# Recognition of NATD1 by a nanobody

The target was the protein NATD1 from Bursaphelenchus xylophilus.

Target sequence: MLFQNCLLLVSKALVAKIELITVEMTSRIQHCAKSMQFFVNLKNGQKAVLDYKIKEGNILDMKHTFVPPEGRGQGLAEELVREGFQFAKSNKFQVYPTCSYVQRYAKEIATPEEQSLISKMWNKASL

Starting nanobody, numbered sequentially along the chain: EVQLVESGGGLVQAGGSLRLSCVASGISIDDYLMAWYRQPPGNERDWVATITDDSTTYADSVKGRFTVSRDNAKNTLYLQMNSLEPEDTATYYCWDFFDQIWGQGTLVTVSS

Every structure described here, and every gain, loss or lack of effect, was computed rather than measured.

## Phe97 in CDR3 and the CDR2 contacts

The first mutant changed the nanobody's Thr57 to Leu and Phe97 to Ser. Thr57, in CDR2, had touched target Glu56 and hydrogen-bonded to its backbone, while Phe97, in CDR3, had lain among target Ala33, Tyr52, Ile54, Phe87 and Phe93. The mutant ranked far lower than the starting design and had no reliable pose. Serine probably left that largely hydrophobic pocket unfilled, although the two edits could not be judged separately.

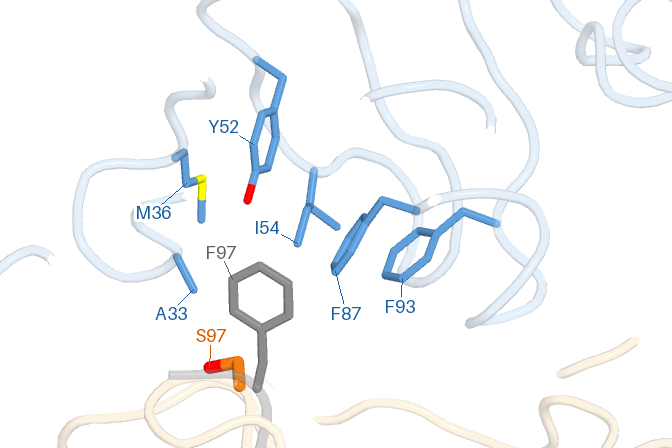
Phe97 to Ser, laid onto the starting pose among target Ala33, Met36, Tyr52, Ile54, Phe87 and Phe93, with the old side chain gray, the new one orange and target residues blue. The close-ups each come from a single predicted structure, whose polar contacts are dashed; the discussion ignores those that don't recur across predictions.

Next, the nanobody's Thr52, a CDR2 residue with no lasting target contact, was changed to Tyr. This edit gave a predicted gain, and the mutant became the parent, the best design so far and the basis for further edits. The new ring rested against target Met36. It likely reached a surface that threonine was too short to cover, and methionine's polarizable side chain is a good partner for an aromatic ring.

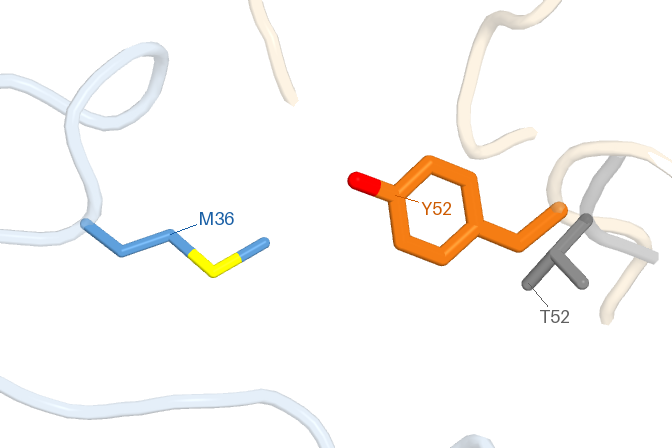
Thr52 to Tyr beside target Met36.

In CDR3, Phe97 to Tyr was combined with Phe98 to Leu. Phe97 had occupied the hydrophobic pocket, and Phe98 had leaned on target Lys34. The pair was predicted to destabilize the complex severely, and no dependable pose emerged. The pocket may have had no room or partner for a hydroxyl, but losing the neighboring ring could also have been responsible.

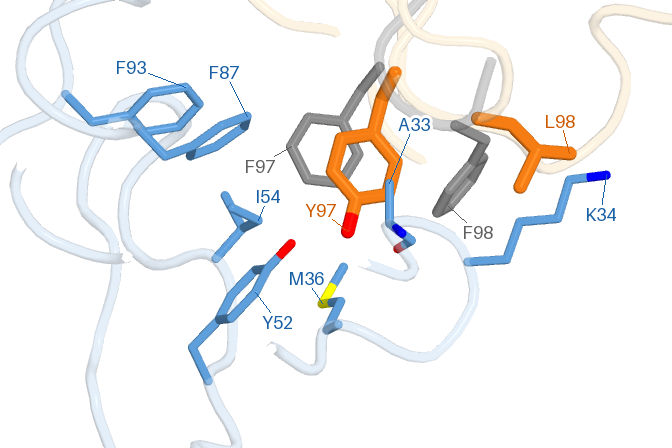
Phe97 to Tyr and Phe98 to Leu, overlaid on the parent's pose near target Lys34, Tyr52, Ile54, Phe87 and Phe93.

Another mutant changed the nanobody's Tyr52 to Asn and Asp99 to Glu. The tyrosine had covered target Met36, whereas Asp99, in CDR3, had only grazed target Lys34. A large predicted loss followed, with the binding geometry left uncertain. Asparagine presumably gave up the ring contact, and the longer acid may have added a cost of its own.

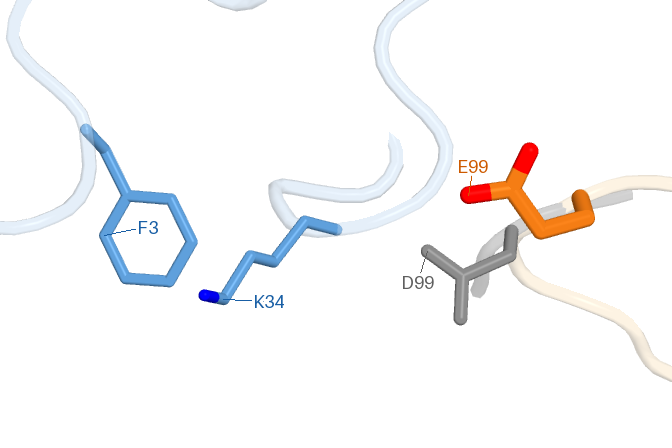
Asp99 to Glu near target Phe3 and Lys34.

## CDR1 and CDR2 along the edge of the site

Asp31 to Glu in CDR1 was paired with Thr57 to Ser in CDR2. Asp31 had made no persistent contact, and Thr57 had sat against target Glu56. The mutant ranked higher and became the parent, carrying both edits forward. Glu31 remained clear of the target, Ser57 still touched Glu56, and framework Tyr37 lost its contact with target Lys92. These contacts did not explain the gain.

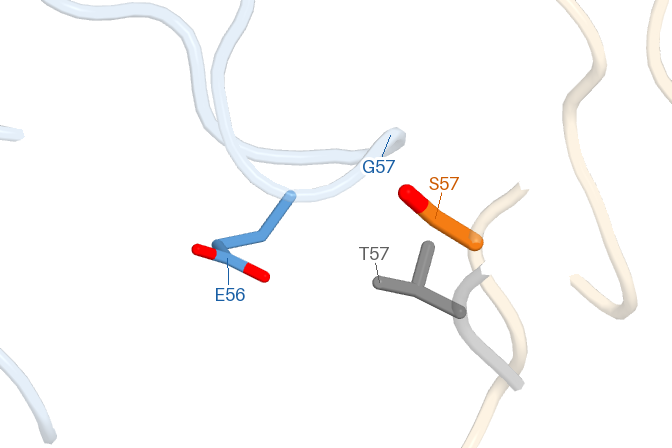
Thr57 to Ser beside target Glu56 and Gly57.

Two adjacent CDR1 residues were then edited, Tyr32 to Phe and Leu33 to Val. Tyr32 had brushed target Lys34, and Leu33 had rested on target Ile54. The result ranked far below the parent. Phe32 met target Leu2 and Val33 still reached Ile54, so no major contact visibly disappeared. The shorter, branched valine may have fitted less closely, but the cause remained unclear.

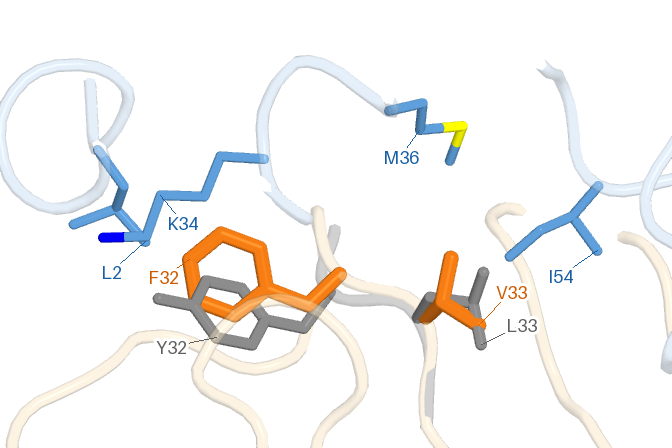
Leu33 to Val and Tyr32 to Phe, with target Leu2, Lys34, Met36 and Ile54.

## CDR3 and its neighbors around target Lys34 and Met36

Phe97 to His came with Phe98 to Ile. In this parent, Phe97 had filled its pocket and Phe98 had spanned target Ala33, Lys34 and Met36. The predicted loss was large. His97 touched target Ala33, Met36 and Ile54 and hydrogen-bonded to target Tyr52, but it missed Phe87 and Phe93, while Ile98 retained only Lys34. The nanobody's Gln100 gained a hydrogen bond to target His31, but its Asp99 lost a salt bridge to Lys34 and its Glu44 stopped packing against target Lys92. The new hydrogen bonds apparently could not make up for the lost contacts.

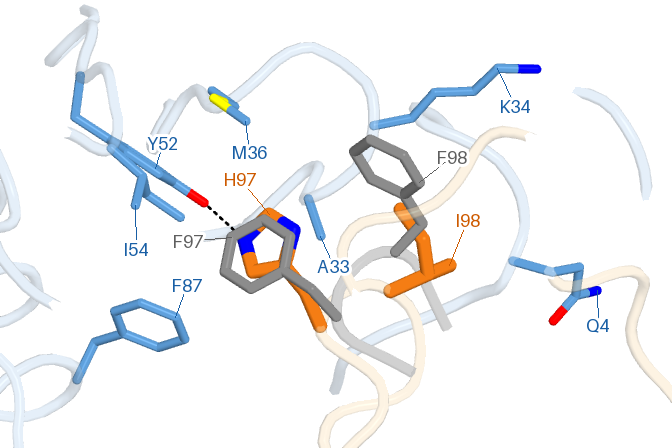
Phe97 to His and Phe98 to Ile among target Ala33, Lys34, Met36, Tyr52, Ile54 and Phe87.

The same rings were edited differently, Phe97 to Tyr and Phe98 to Asp, altering the pocket residue and the one that had covered target Ala33, Lys34 and Met36. This mutant ranked much lower and could not be placed reliably on the target. Although an acid can pair with lysine, both edits brought polar groups to surfaces that probably preferred hydrocarbon.

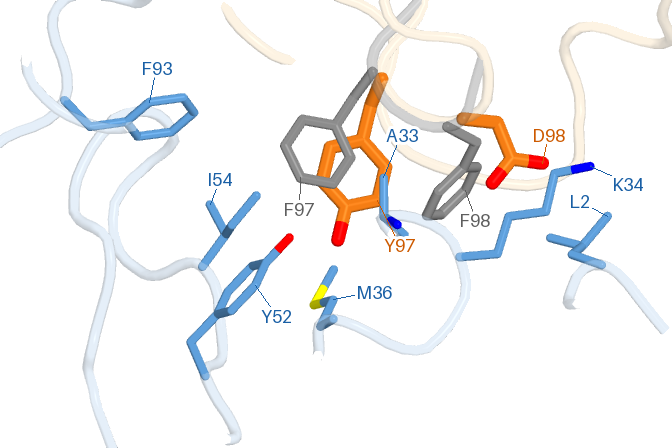
Phe97 to Tyr and Phe98 to Asp on the parent's pose, near target Ala33, Lys34, Met36, Tyr52, Ile54 and Phe93.

The nanobody's Tyr52 to Phe and Phe98 to Glu altered two residues that had both touched target Met36. Together they were predicted to destabilize the complex greatly. Phe52 had no stable contact, and Glu98 touched only target Lys34, without a salt bridge. The Asp99 salt bridge and the Glu44 packing were again lost. Uncovering Met36 was a plausible cause, though the role of the missing tyrosine hydroxyl could not be isolated.

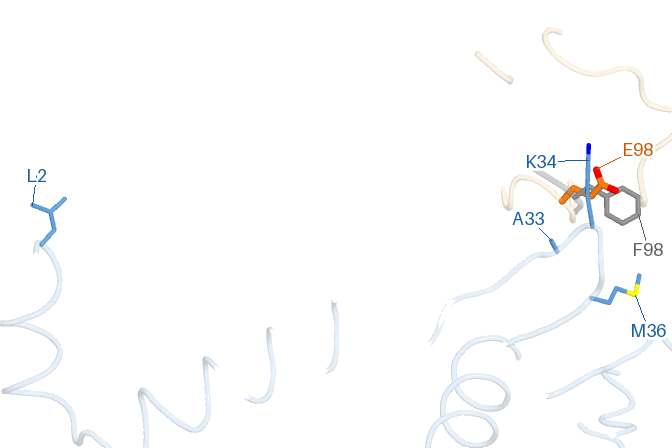
Phe98 to Glu near target Leu2, Ala33, Lys34 and Met36.

Tyr32 to Met was tested with Gln100 to Tyr. Tyr32 had lain just within reach of target Lys34, and Gln100, in CDR3, had contacted target Phe87. The outcome was a large predicted loss. Met32 stayed off the target, while Tyr100 kept Phe87, added Ala33 and hydrogen-bonded to His31. However, the nanobody once more lost the Asp99 salt bridge and the Glu44 packing, suggesting that a locally richer contact came with a poorer seating elsewhere.

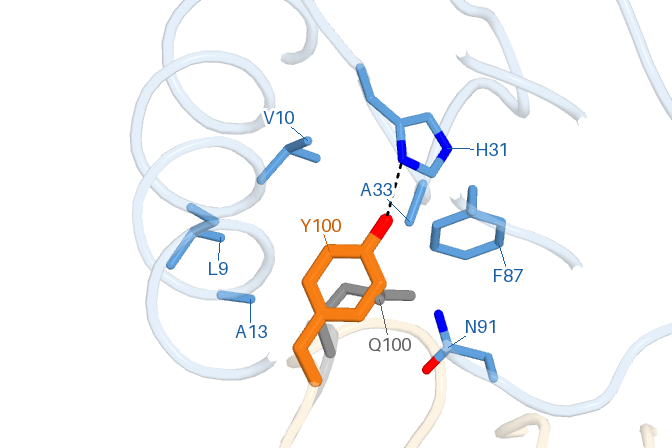
Gln100 to Tyr near target His31, Ala33, Phe87 and Asn91.

Phe98 to Gln and Gln100 to Ala replaced the CDR3 side chains that had met target Ala33, Lys34 and Met36 in the first case and Phe87 in the second. The mutant fell far below the parent in rank, and its pose was unresolved. Weakening the packing on both sides of Asp99 may have left the loop poorly anchored.

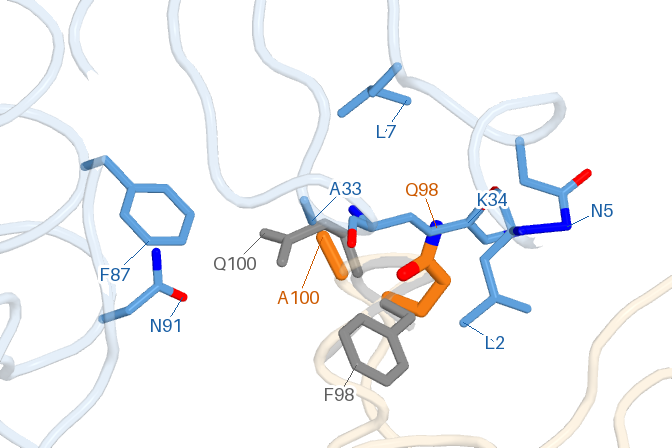
Phe98 to Gln and Gln100 to Ala, superposed on the parent's pose near target Ala33, Lys34, Phe87 and Asn91.

Leu33 to Gln was joined with the nanobody's Tyr52 to Trp. The old residues had contacted target Ile54 and Met36, respectively. A large loss was predicted, and no trustworthy pose was found. A polar amide would be a poor match for isoleucine, and the indole may have been too bulky, but either edit alone might have accounted for the result.

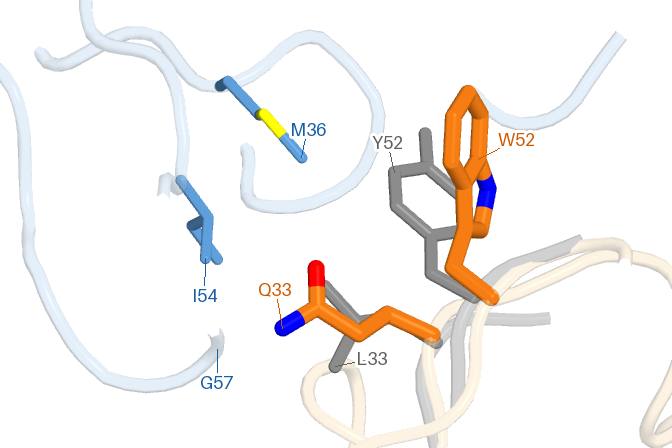
Tyr52 to Trp and Leu33 to Gln on the parent's pose, with target Met36, Ile54 and Gly57.

## The Glu56–Gly57 loop of the target and the adjoining pocket

Within CDR2, Ser55 to Lys accompanied Ser57 to Tyr. Ser55 had lacked a regular partner, and Ser57 had touched target Glu56. The edits were predicted to stabilize the complex, and this mutant became the parent. Tyr57 lay across both Glu56 and Gly57 of the target, while Lys55 made no consistent contact. Glycine leaves the backbone exposed to a flat ring, which made the tyrosine the likelier contributor, though it was not tested alone.

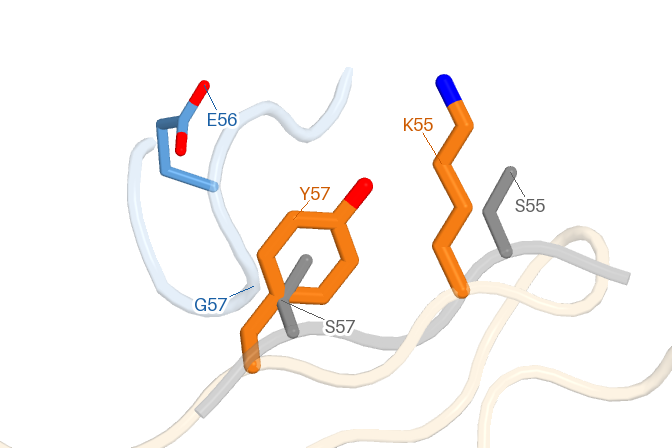
Ser57 to Tyr and Ser55 to Lys near target Glu56 and Gly57.

Trp95 to Met and Phe97 to Tyr followed in CDR3. Trp95 had rested against target Asn91 and Phe93, and Phe97's pocket now also included target Met36. The mutant ranked far lower, with no credible pose. Methionine probably could not reproduce the broad indole surface. Tyr97 had also now appeared in large losses with three different partner edits, which cast suspicion on its hydroxyl without proving it responsible.

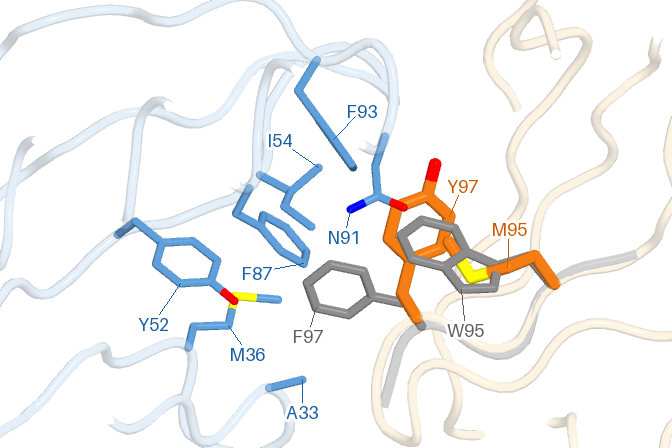
Phe97 to Tyr and Trp95 to Met, laid over the parent's pose near target Tyr52, Ile54, Phe87, Asn91 and Phe93.

The single edit Tyr57 to Arg replaced the ring that had covered target Glu56 and Gly57. It produced a large predicted loss. Arg57 still touched both residues and even formed a salt bridge with Glu56, so the contacts alone did not account for the drop. An exposed ion pair may have repaid too little of the cost of desolvating and ordering a long, charged side chain.

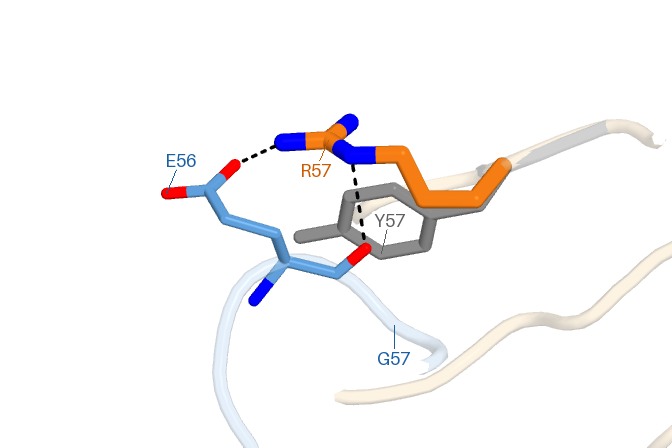
Tyr57 to Arg beside target Glu56 and Gly57, with the parent laid onto the mutant's pose.

Asp53 to Gly in CDR2 was combined with Phe97 to Leu. Asp53 had no sustained contact, whereas Phe97 had engaged the whole pocket. This mutant ranked lower. Gly53 made no contact either, and Leu97 reached only target Ala33. The nanobody's Phe98, Asp99 and Gln100 also lost their links to target Met36, Lys34 and Phe87, respectively. Hydrophobicity alone seemed insufficient at position 97, where a ring may have helped seat the entire loop, although the glycine could have contributed.

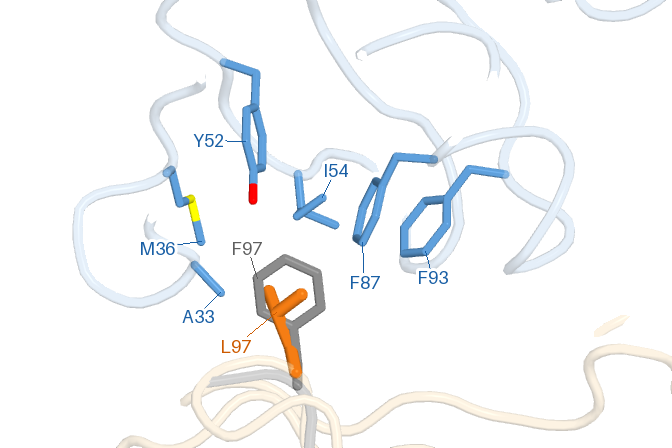
Phe97 to Leu among target Ala33, Met36, Tyr52, Ile54, Phe87 and Phe93.

The nanobody's Tyr52 to Lys and Tyr57 to Phe changed the rings that had contacted target Met36 and the Glu56–Gly57 loop. The pair gave a predicted loss. Phe57 preserved both loop contacts, but Lys52 found no steady partner and Phe98 also came away from Met36. The loss of cover over that methionine was therefore the more likely explanation.

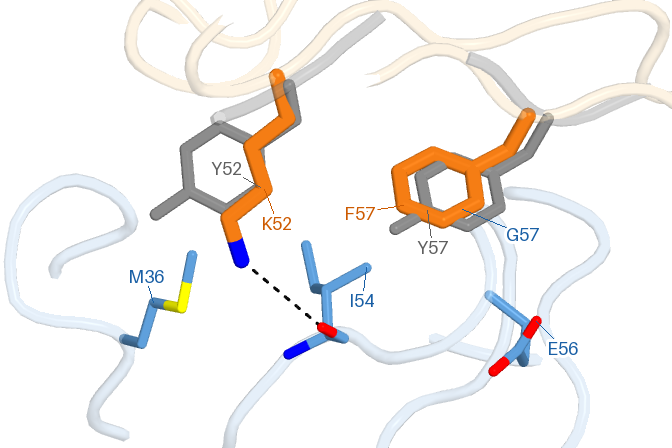
Tyr57 to Phe and Tyr52 to Lys, with target Met36, Ile54, Glu56 and Gly57.

## The complete interface

The best design was the parent carrying Asp31 to Glu, Thr52 to Tyr, Ser55 to Lys and Thr57 to Tyr, the last reached by way of serine. It ranked far higher than the starting nanobody, and its interface was predicted with confidence.

Final nanobody: EVQLVESGGGLVQAGGSLRLSCVASGISIDEYLMAWYRQPPGNERDWVATIYDDKTYYADSVKGRFTVSRDNAKNTLYLQMNSLEPEDTATYYCWDFFDQIWGQGTLVTVSS

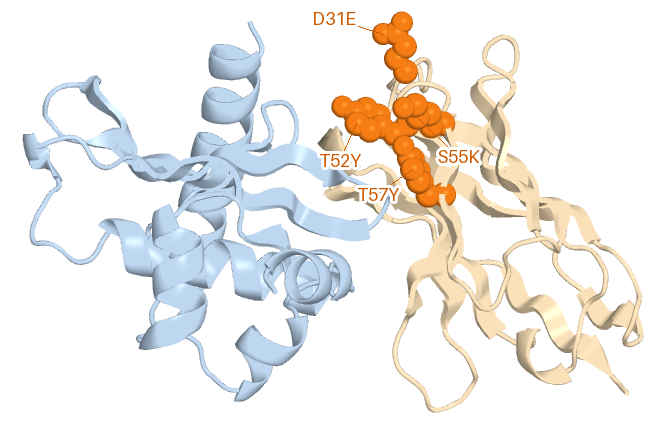
The final complex, with the target pale blue, the nanobody pale orange and the side chains that differ from the start shown as orange spheres.

The predictions favored an aromatic core in CDR3, with Phe97 among target Ala33, Met36, Tyr52, Ile54, Phe87 and Phe93, Phe98 against Lys34 and Met36, and Trp95 against Asn91 and Phe93. Every mutant that altered these rings ranked lower, although each carried two edits. Beside them, the nanobody's Leu33 supplied a hydrophobic partner for target Ile54, and its Gln100 touched Ala33 and Phe87.

In CDR2, the predictions favored tyrosine at position 52, over target Met36, and an uncharged ring at position 57, across target Glu56 and Gly57. Around this core, the nanobody's Asp99 and Glu44 formed salt bridges with target Lys34 and Lys92, its Tyr37 and Thr50 hydrogen-bonded to the backbones of target Asn91 and Gly57, and its Trp47 lay against target Gly57 and Asn58.

The changes to avoid, by these predictions, were smaller or more polar side chains in the aromatic core, edits that uncovered target Met36, and arginine at position 57. An added hydrogen bond or salt bridge was no assurance of a gain when it came at the expense of a well-placed ring.